User: One lysine stands out at this site, held by both acidic and aromatic side chains of a nanobody. The target is a putative N-acetylmannosamine-6-phosphate 2-epimerase.

Target: MSFLKKLKGPFVVSCQALEDEPLHSSEIMAKMAIAAEMGGADGIRANSVSDIQAIKQAVDLPVVGILKRDYDDSDVFITATKKELDELFTSSVDMIALDATSRKRPNGETLASLVAYAKQTRPDIELMADVSSVEEAVEAEKLGFDCVSTTLIGYTKETEGQSLFDDHFKRLKEMRKRLSIPVVAEGKLNTPELATSALLNGADFIVVGSAITRPQLITATFKQAIDQRHKG

Starting nanobody: QVQLVESGGGLVQPGGSLRLSCAASGRLFDKHVMNWVRQPPGKGLEWVSGIKGRSGRTTYADSVEGRFTIIRDNDKKMVYLQMTSLKTEDTAVYYCARTFGMFGPYLYEGQGTQVTVSS

Modelled complex:
């Protein structure tokens, strides 16, 4: 059964901790996924083969996987090359997300060749397109992605400073209008109210990460507000 | 834990120059993308520039390209922003930030440093 068919509600939680974060551990990410499941998450987004395997053993939720790797010759770091796809194929992932922006990929690889390769090699695994624009979302649908996600709005040079909720979710509404595949809202959904608004404004499901699963960042938001209490 | 401490801000006239510094602590500094972001008065955060750890590859917001230069010293765990041809619209609190990959999510450390460009 596919990720999209296994997903029983619209709420996906991203459980990730990078190498220099205090919670960097597949065992800890599995416990984070258990906590998310207890809180009502319908699915998990996870980074790395070991985290995906630990999470799949710990919860009975569908998992969308990525593999983050930074390349010196490219700004693309989410499942950037065939190497990351091959590694993810060794996991029990239900869906793979890839950077699906128009940016140049490492090693001269193309998004189209990666999608064709994934569909030929593992047609049982669905694909999510992480995009920064409506145009990239339309192109991703043509390439054969199973859903698109707003993950990279505000995280490219062209979209820096922008957020999904700008102009009353204009881009999300336009993606919904132009696409026949599911539209996922992810990125800067830092409050329950923003997450709910994304669903009301066209998202088929949402992904929330840092606001739930990175306590050092959550702590920083409290600290900033506390430090500013004396500023009129 | 990573700590980032910004300094070097001040009052400068339009057309002037300043050099901001960011002192970092913690492991893996040379592997991270380092960024400058700024908050103009009454506005949200905007990204200014980033520099990759090993390659030193740089990128800039269109509004500052050609005027600002980001520099890193991995041995000293320092990041600098050399600002020239300053304009009144460059007035902001400047923060140093660390990300995975260019433009990833980032954490602010410390209070930032105020740059004021005024006649």
């Amino acid at each position: 059964m596919s990720f999209l068919k296994k997903l029983k509600g619209p709420f996906v939680v991203s459980c990730q901790a990078l190498e220099d974060e205090p919670l960097h551990s597949s065992e800890i990410m599995a416990k984070m996924a258990i906590a998310a499941e207890m809180g009502g998450a319908d699915g998990i987004r996870a980074n790395s083969v070991s985290d995906i395997q630990a999470i799949k053993q710990a919860v009975d939720l569908p998992v969308v996987g990525i593999l983050k790797r930074d390349y010196d010759d490219s700004d693309v770091f989410i499942t950037a090359t065939k190497k990351e796809l091959d590694e993810l194929f060794t996991s029990s992932v239900d869906m793979i997300a890839l950077d699906a922006t128009s940016r140049k990929r490492p090693n001269g690889e193309t998004l189209a060749s990666l999608v064709a390769y994934a569909k030929q090699t593992r047609p049982d695994i669905e694909l999510m397109a992480d995009v920064s624009s409506v145009e990239e979302a339309v192109e991703a649908e043509k390439l054969g992605f199973d859903c698109v996600s707003t993950t990279l709005i505000g995280y490219t040079k062209e979209t820096e400073g922008q957020s999904l909720f700008d102009d009353h979710f204009k881009r999300l509404k336009e993606m919904r209008k132009r696409l026949s595949i599911p539209v996922v809202a992810e990125g800067k959904l830092n409050t329950p109210e923003l997450a709910t608004s994304a669903l009301l404004n066209g998202a088929d499901f949402i992904v929330v990460g840092s606001a739930i699963t990175r306590p050092q960042l959550i702590t920083a938001t409290f600290k900033q507000a506390i430090d500013q209490r004396h500023k009129g | 834990q990573v700590q980032l401490v910004e300094s070097g801000g001040g009052l400068v006239q339009p057309g002037g120059s300043l050099r901001l510094s960011c002192a970092a602590s913690g492991r893996l500094f040379d592997k991270h993308v380092m960024n400058w972001v700024r908050q103009p008065p009454g506005k949200g955060l905007e990204w200014v520039s980033g520099i990759k750890g090993r390659s030193g590859r740089t990128t800039y917001a269109d509004s500052v390209e050609g005027r600002f230069t980001i520099i890193r010293d991995n041995d000293k765990k320092m990041v600098y922003l050399q600002m020239t041809s300053l304009k009144t619209e460059d007035t902001a609190v400047y923060y140093c930030a660390r990300t995975f990959g260019m433009f990833g999510p980032y954490l602010y450390e410390g209070q930032g440093t105020q740059v004021t460009v005024s006649s």

How do they meet?

Expert: That lysine is target K157, on a helix beside a site made mostly of loops. It forms salt bridges with binder D62 and E65 and lies against binder F103. Binder F100 nestles among target L18, K68, R69, D70 and F77, while binder K52, R57 and R98 pair with target D70, D75 and D20 respectively. Numbering is sequential along each chain, with no antibody scheme. Every structure and binding verdict here comes from computation rather than experiment.

User: Tighter or looser binding after P105→E in the binder?

Expert: Far looser, by prediction. The proline rests against target Y155, and with glutamate there the model finds no reliable placement for the nanobody. Glutamate adds charge and frees the backbone, but there are no new contacts to show whether either matters. The starting design remains the baseline, the best so far.

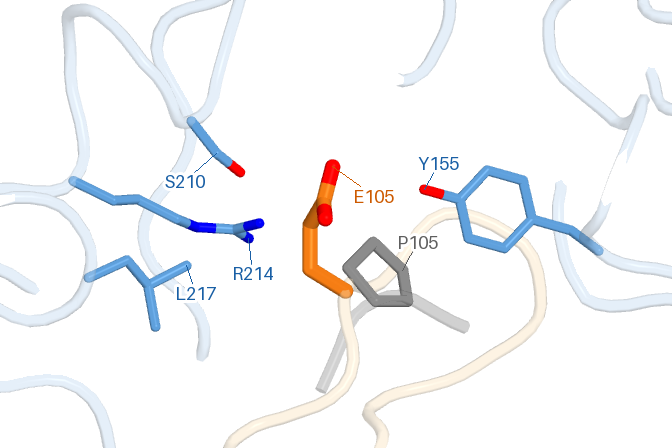
P105→E laid onto the earlier pose near target Y155, S210, R214 and L217, with the old side chain gray, the new one orange and target residues blue. In every panel, a dashed line is a polar contact in that particular model; only those that persist from model to model count as bonds in the text.

User: Does G53→P weaken or strengthen the grip?

Expert: It strengthens the predicted grip. Glycine has no lasting contact, whereas proline grazes target D70 and D72. So light a touch explains little, though proline may also stiffen the loop carrying binder K52. This mutation joins the baseline.

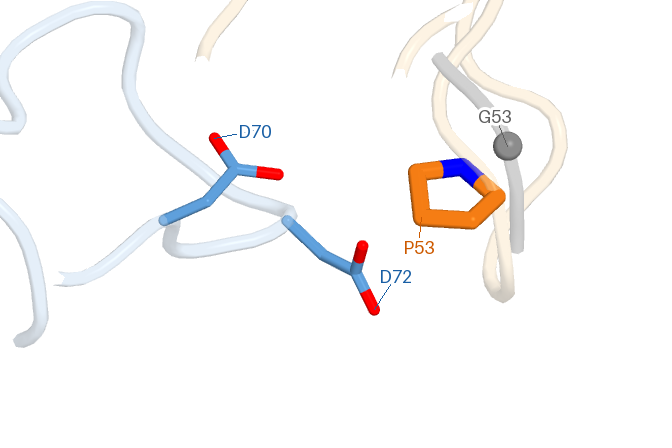
G53→P beside target D70 and D72.

User: Is G101→S/P105→L an upgrade?

Expert: No, a large predicted downgrade. In the baseline, binder G101 brushes target D70 and F77, and binder P105 brushes target Y155. The variant has no dependable pose. Serine might crowd a turn that suits glycine, but this round cannot separate the mutations, and neither is kept.

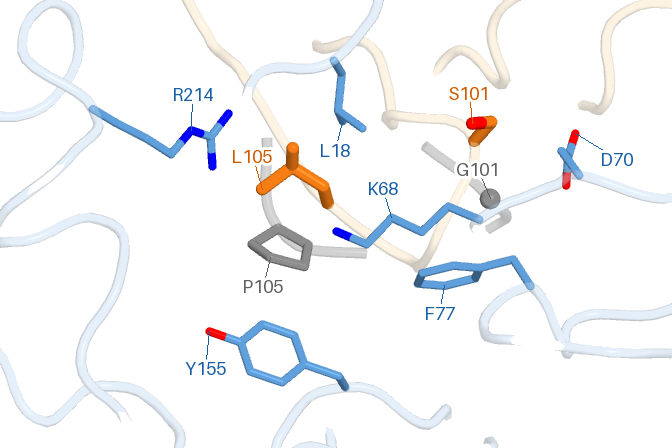
G101→S/P105→L laid onto the earlier pose, with target D70, F77 and Y155 among the surrounding residues.

User: Does the K31→R variant bind more tightly than the baseline?

Expert: No, about as tightly in the model. Lysine only skims target E19, and arginine makes a salt bridge with it. That pairing may do little more than repay the cost of taking both charges away from water. The binder keeps K31.

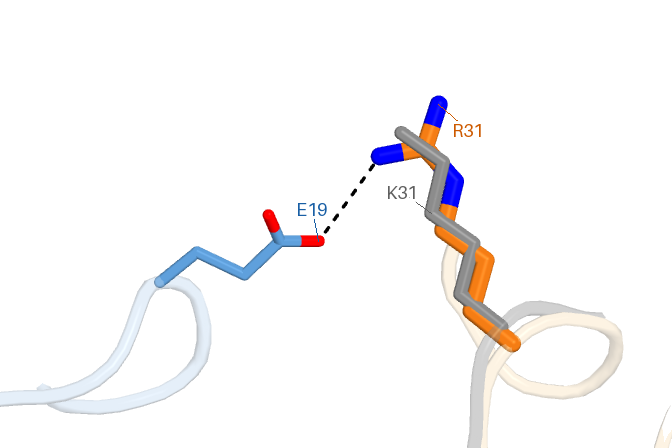
K31→R beside target E19.

User: Give me a call on R57→D: keep, cut, or indifferent?

Expert: Cut; predicted binding worsens. Arginine forms a salt bridge with target D75 and a hydrogen bond to the backbone of target D72. Aspartate holds no stable contact, plausibly because this acidic loop repels it. Binder K52 also loses its bridge to target D70, and binder H32 its packing against target D20. New backbone-mediated hydrogen bonds, from binder K52 and S55 to target D72 and from binder G101 to target D70, apparently fail to compensate.

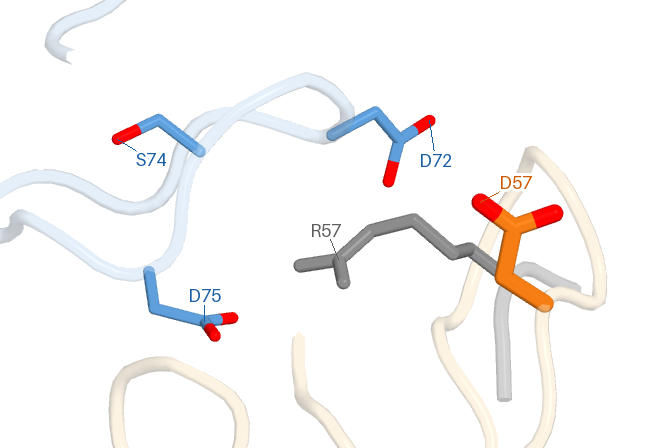
R57→D beside target D72, S74 and D75.

User: Tighter or looser after H32→N/Y106→I?

Expert: Tighter, as computed. Histidine lies against target D20 and hydrogen-bonds to it, while asparagine makes only glancing contact in this round. Binder position 106 has no persistent contact either way, but nearby Y108 gains a hydrogen bond to the backbone of target D20. The benefit may be indirect, through loop shape, and neither mutation can take sole credit. Both enter the baseline.

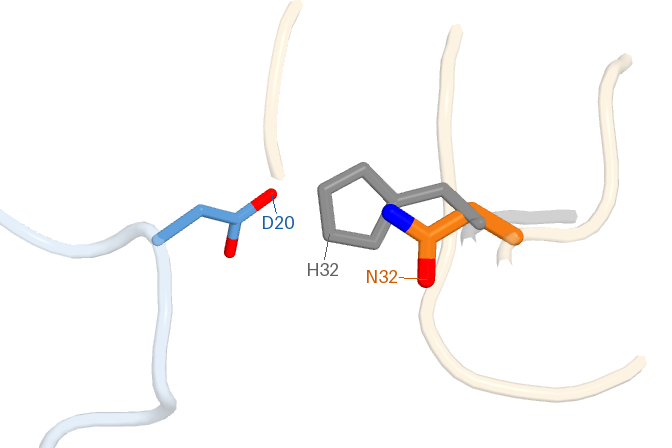
H32→N beside target D20.

User: Does R54→Y weaken or strengthen the hold on the target?

Expert: Neither, the modelled hold is essentially unchanged. Arginine just reaches target D72, and tyrosine settles against it. The added packing may be offset by losing a positive charge near an acidic loop. The binder retains R54.

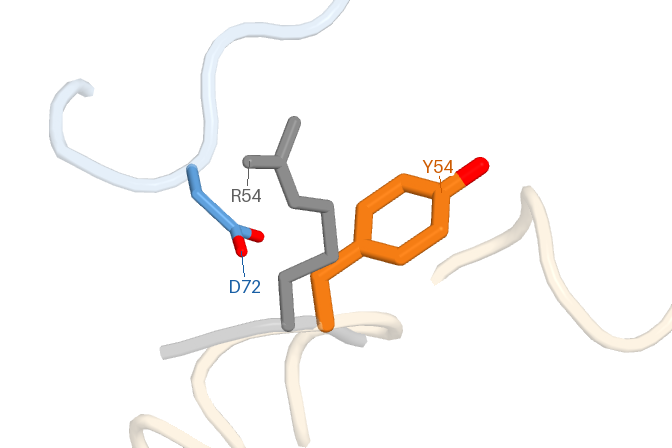
R54→Y beside target D72.

User: Is N32→H/F100→H an upgrade?

Expert: No, a steep downgrade in the prediction. In the baseline, binder N32 lightly touches target D20, and binder F100 sits among target L18, K68, R69, D70 and F77. The variant cannot be placed with confidence. Earlier designs dock with histidine at 32, so suspicion falls on position 100, where a smaller, more polar ring would suit the leucine and phenylalanine neighbours less well. That remains an inference, and both mutations are dropped.

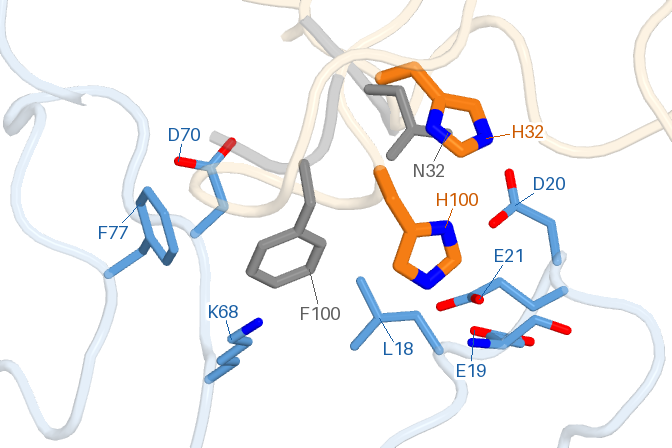
N32→H/F100→H laid onto the earlier pose near target L18, D20, K68, D70 and F77.

User: Does R54→K/G104→E bind more tightly than the baseline?

Expert: No, it is expected to bind less tightly. Binder position 54 goes from a faint contact with target D72 to a backbone hydrogen bond. At 104, glycine only brushes target F77, whereas glutamate leans on it and pairs with target K68. Binder L107 also gains contact with target L217. However, the hydrogen bonds from binder W47 to target E160 and from binder Y108 to target D20 disappear. Local gains may come at the expense of the wider fit, so the baseline stands.

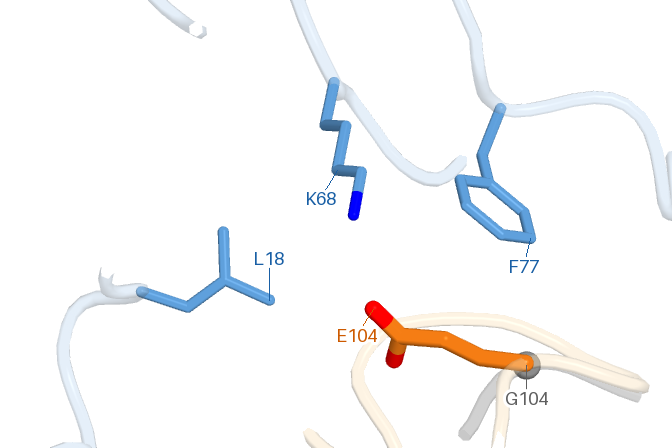
G104→E beside target L18, K68 and F77.

User: Your call on P105→E in the present baseline: keep, cut, or indifferent?

Expert: Keep; predicted binding improves. Proline has only marginal contact with target Y155, while glutamate hydrogen-bonds to target S210 and forms a salt bridge with target R214, both natural partners for a carboxylate. The same mutation fares far worse in the starting design, which lacks G53→P/H32→N/Y106→I. Those changes may let the loop present glutamate favorably, though which of them matters is unresolved. E105 joins the baseline.

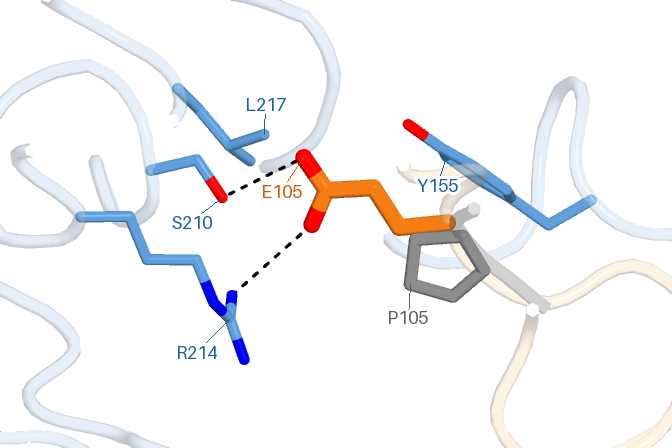
P105→E beside target Y155, S210, R214 and L217.

User: Tighter or looser after G101→Y/M102→K?

Expert: Much looser, the model predicts. Binder G101 lies just within reach of target D70 and F77, and binder M102 rests on target D75. After the mutations, no trustworthy pose emerges. Tyrosine may be too bulky for the glycine's place, or lysine a poor substitute for methionine despite the nearby acid. Neither is carried forward.

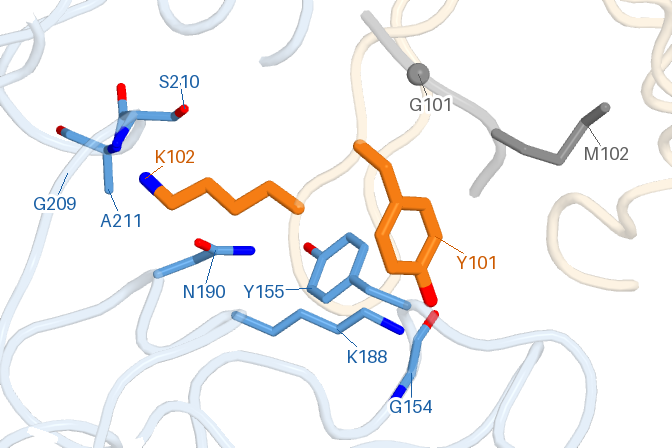
G101→Y/M102→K laid onto the earlier pose, with target Y155, K188, N190 and S210 among those drawn.

User: Does M102→H alone weaken or strengthen the grip?

Expert: It greatly weakens the predicted grip. Methionine lies along target D75, and the histidine variant has no convincing docked arrangement. This round isolates position 102, suggesting that a flexible, uncharged chain fits where a rigid polar ring does not. Methionine stays.

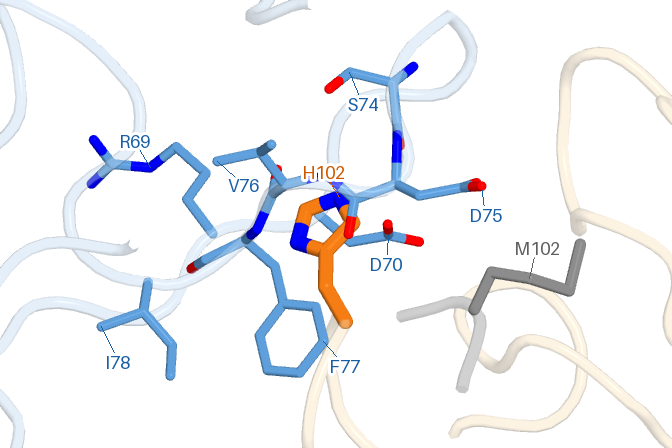
M102→H laid onto the earlier pose near target D70, S74, D75 and F77.

User: Is L28→N an upgrade?

Expert: No, more of a sidegrade in predicted binding. Leucine contacts target E19 and D20, and asparagine keeps only D20. Binder W47 also loses its backbone hydrogen bond to target E160, and binder F103 its packing against target D75. These contacts seem to carry little weight here, but with no gain the binder keeps L28.

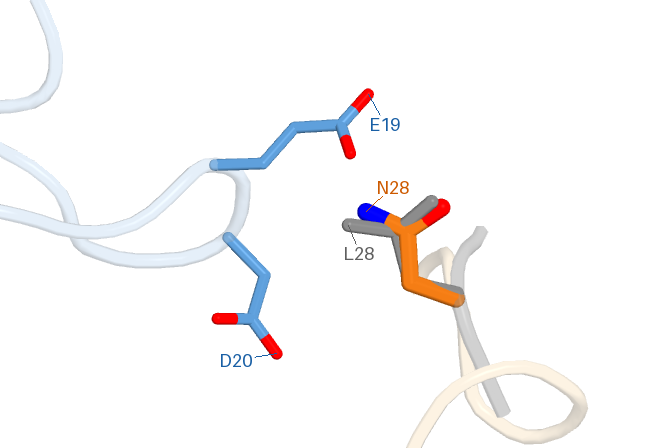
L28→N beside target E19 and D20.

User: Does G101→K/G104→R bind more tightly than the baseline?

Expert: No, far less tightly by computation. Both glycines skim target F77, with binder G101 also near target D70 and binder G104 near target Y155. The variant yields no reliable pose. Long, charged side chains could crowd this surface or distort the loop, though their effects cannot be separated. Both glycines remain.

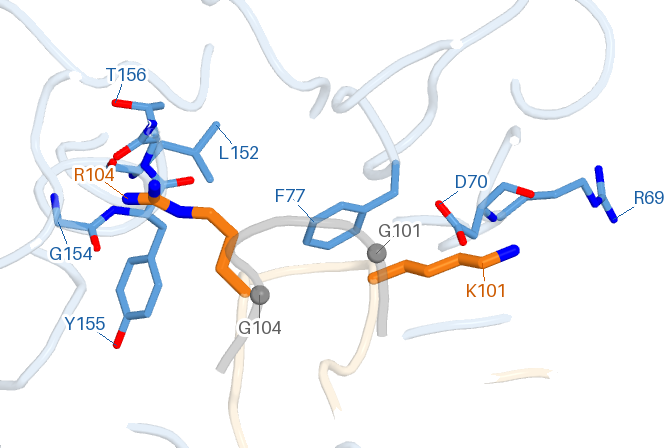
G101→K/G104→R laid onto the earlier pose near target D70, F77, Y155 and K157.

User: And P53→H/F100→Q: keep, cut, or indifferent?

Expert: Cut; predicted binding worsens sharply. Histidine loses proline's light touch on target D70 and D72, and glutamine loses all of phenylalanine's packing around target L18 and F77. Neither finds a stable new partner, and binder M102 comes away from target D75. Loss of the hydrophobic ring is a plausible cause, consistent with the round containing F100→H, but neither round changes that position alone.

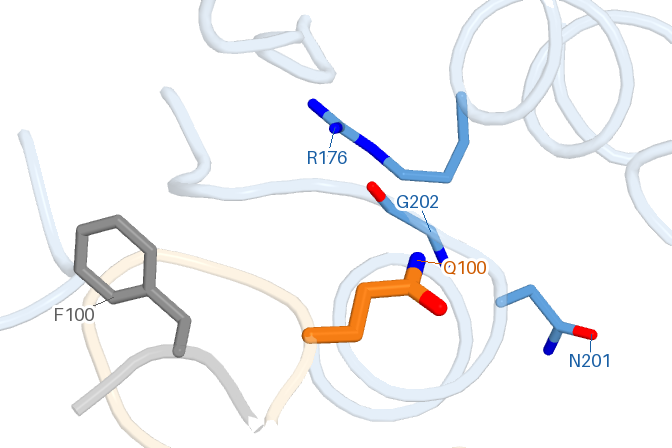
F100→Q with the old binder laid onto the new pose, near target R176, N201 and G202.

User: Which design ranks best overall?

Expert: The one carrying G53→P/H32→N/P105→E/Y106→I. It is predicted to bind far better than the start, with a confidently modelled interface in which binder N32 does hydrogen-bond to target D20.

Its sequence: QVQLVESGGGLVQPGGSLRLSCAASGRLFDKNVMNWVRQPPGKGLEWVSGIKPRSGRTTYADSVEGRFTIIRDNDKKMVYLQMTSLKTEDTAVYYCARTFGMFGEILYEGQGTQVTVSS

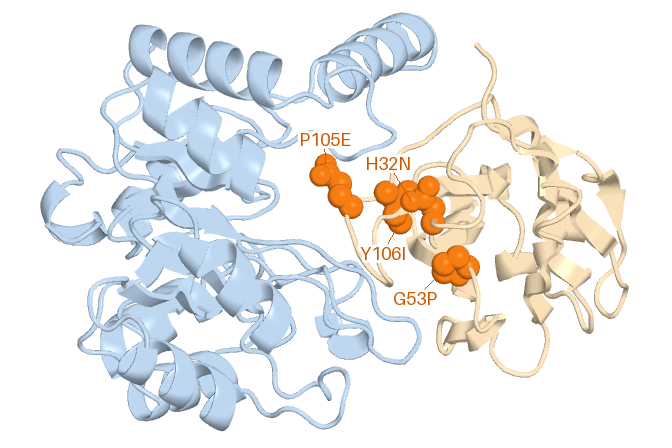
The whole final complex, with the target pale blue, the binder pale orange and the side chains that differ from the start as orange spheres.

User: What does this target want from a binder?

Expert: The predictions favor a hydrophobic centre ringed by matching charges. At the centre, binder F100 sits against target L18 and F77, binder M102 against target D75, and binder F103 along target Y155 to K157. Around them, positive binder residues at 52, 57 and 98 meet target D70, D75 and D20, while binder acids at 62 and 65 meet target K157. Of those charged positions, only 57 is probed by mutation. Proline at binder 53 and the N32/I106 pair are favored too, and in that setting so is glutamate at 105, reaching target S210 and R214.

In the binder, the predictions argue against an acid at 57 and histidine at 102. On the less certain evidence of paired mutations, they also disfavor polar replacements for F100 and any of the side chains tried in place of G101 or G104. The substitutions tried alone at 28, 31 and 54 make little predicted difference, even when they add a contact.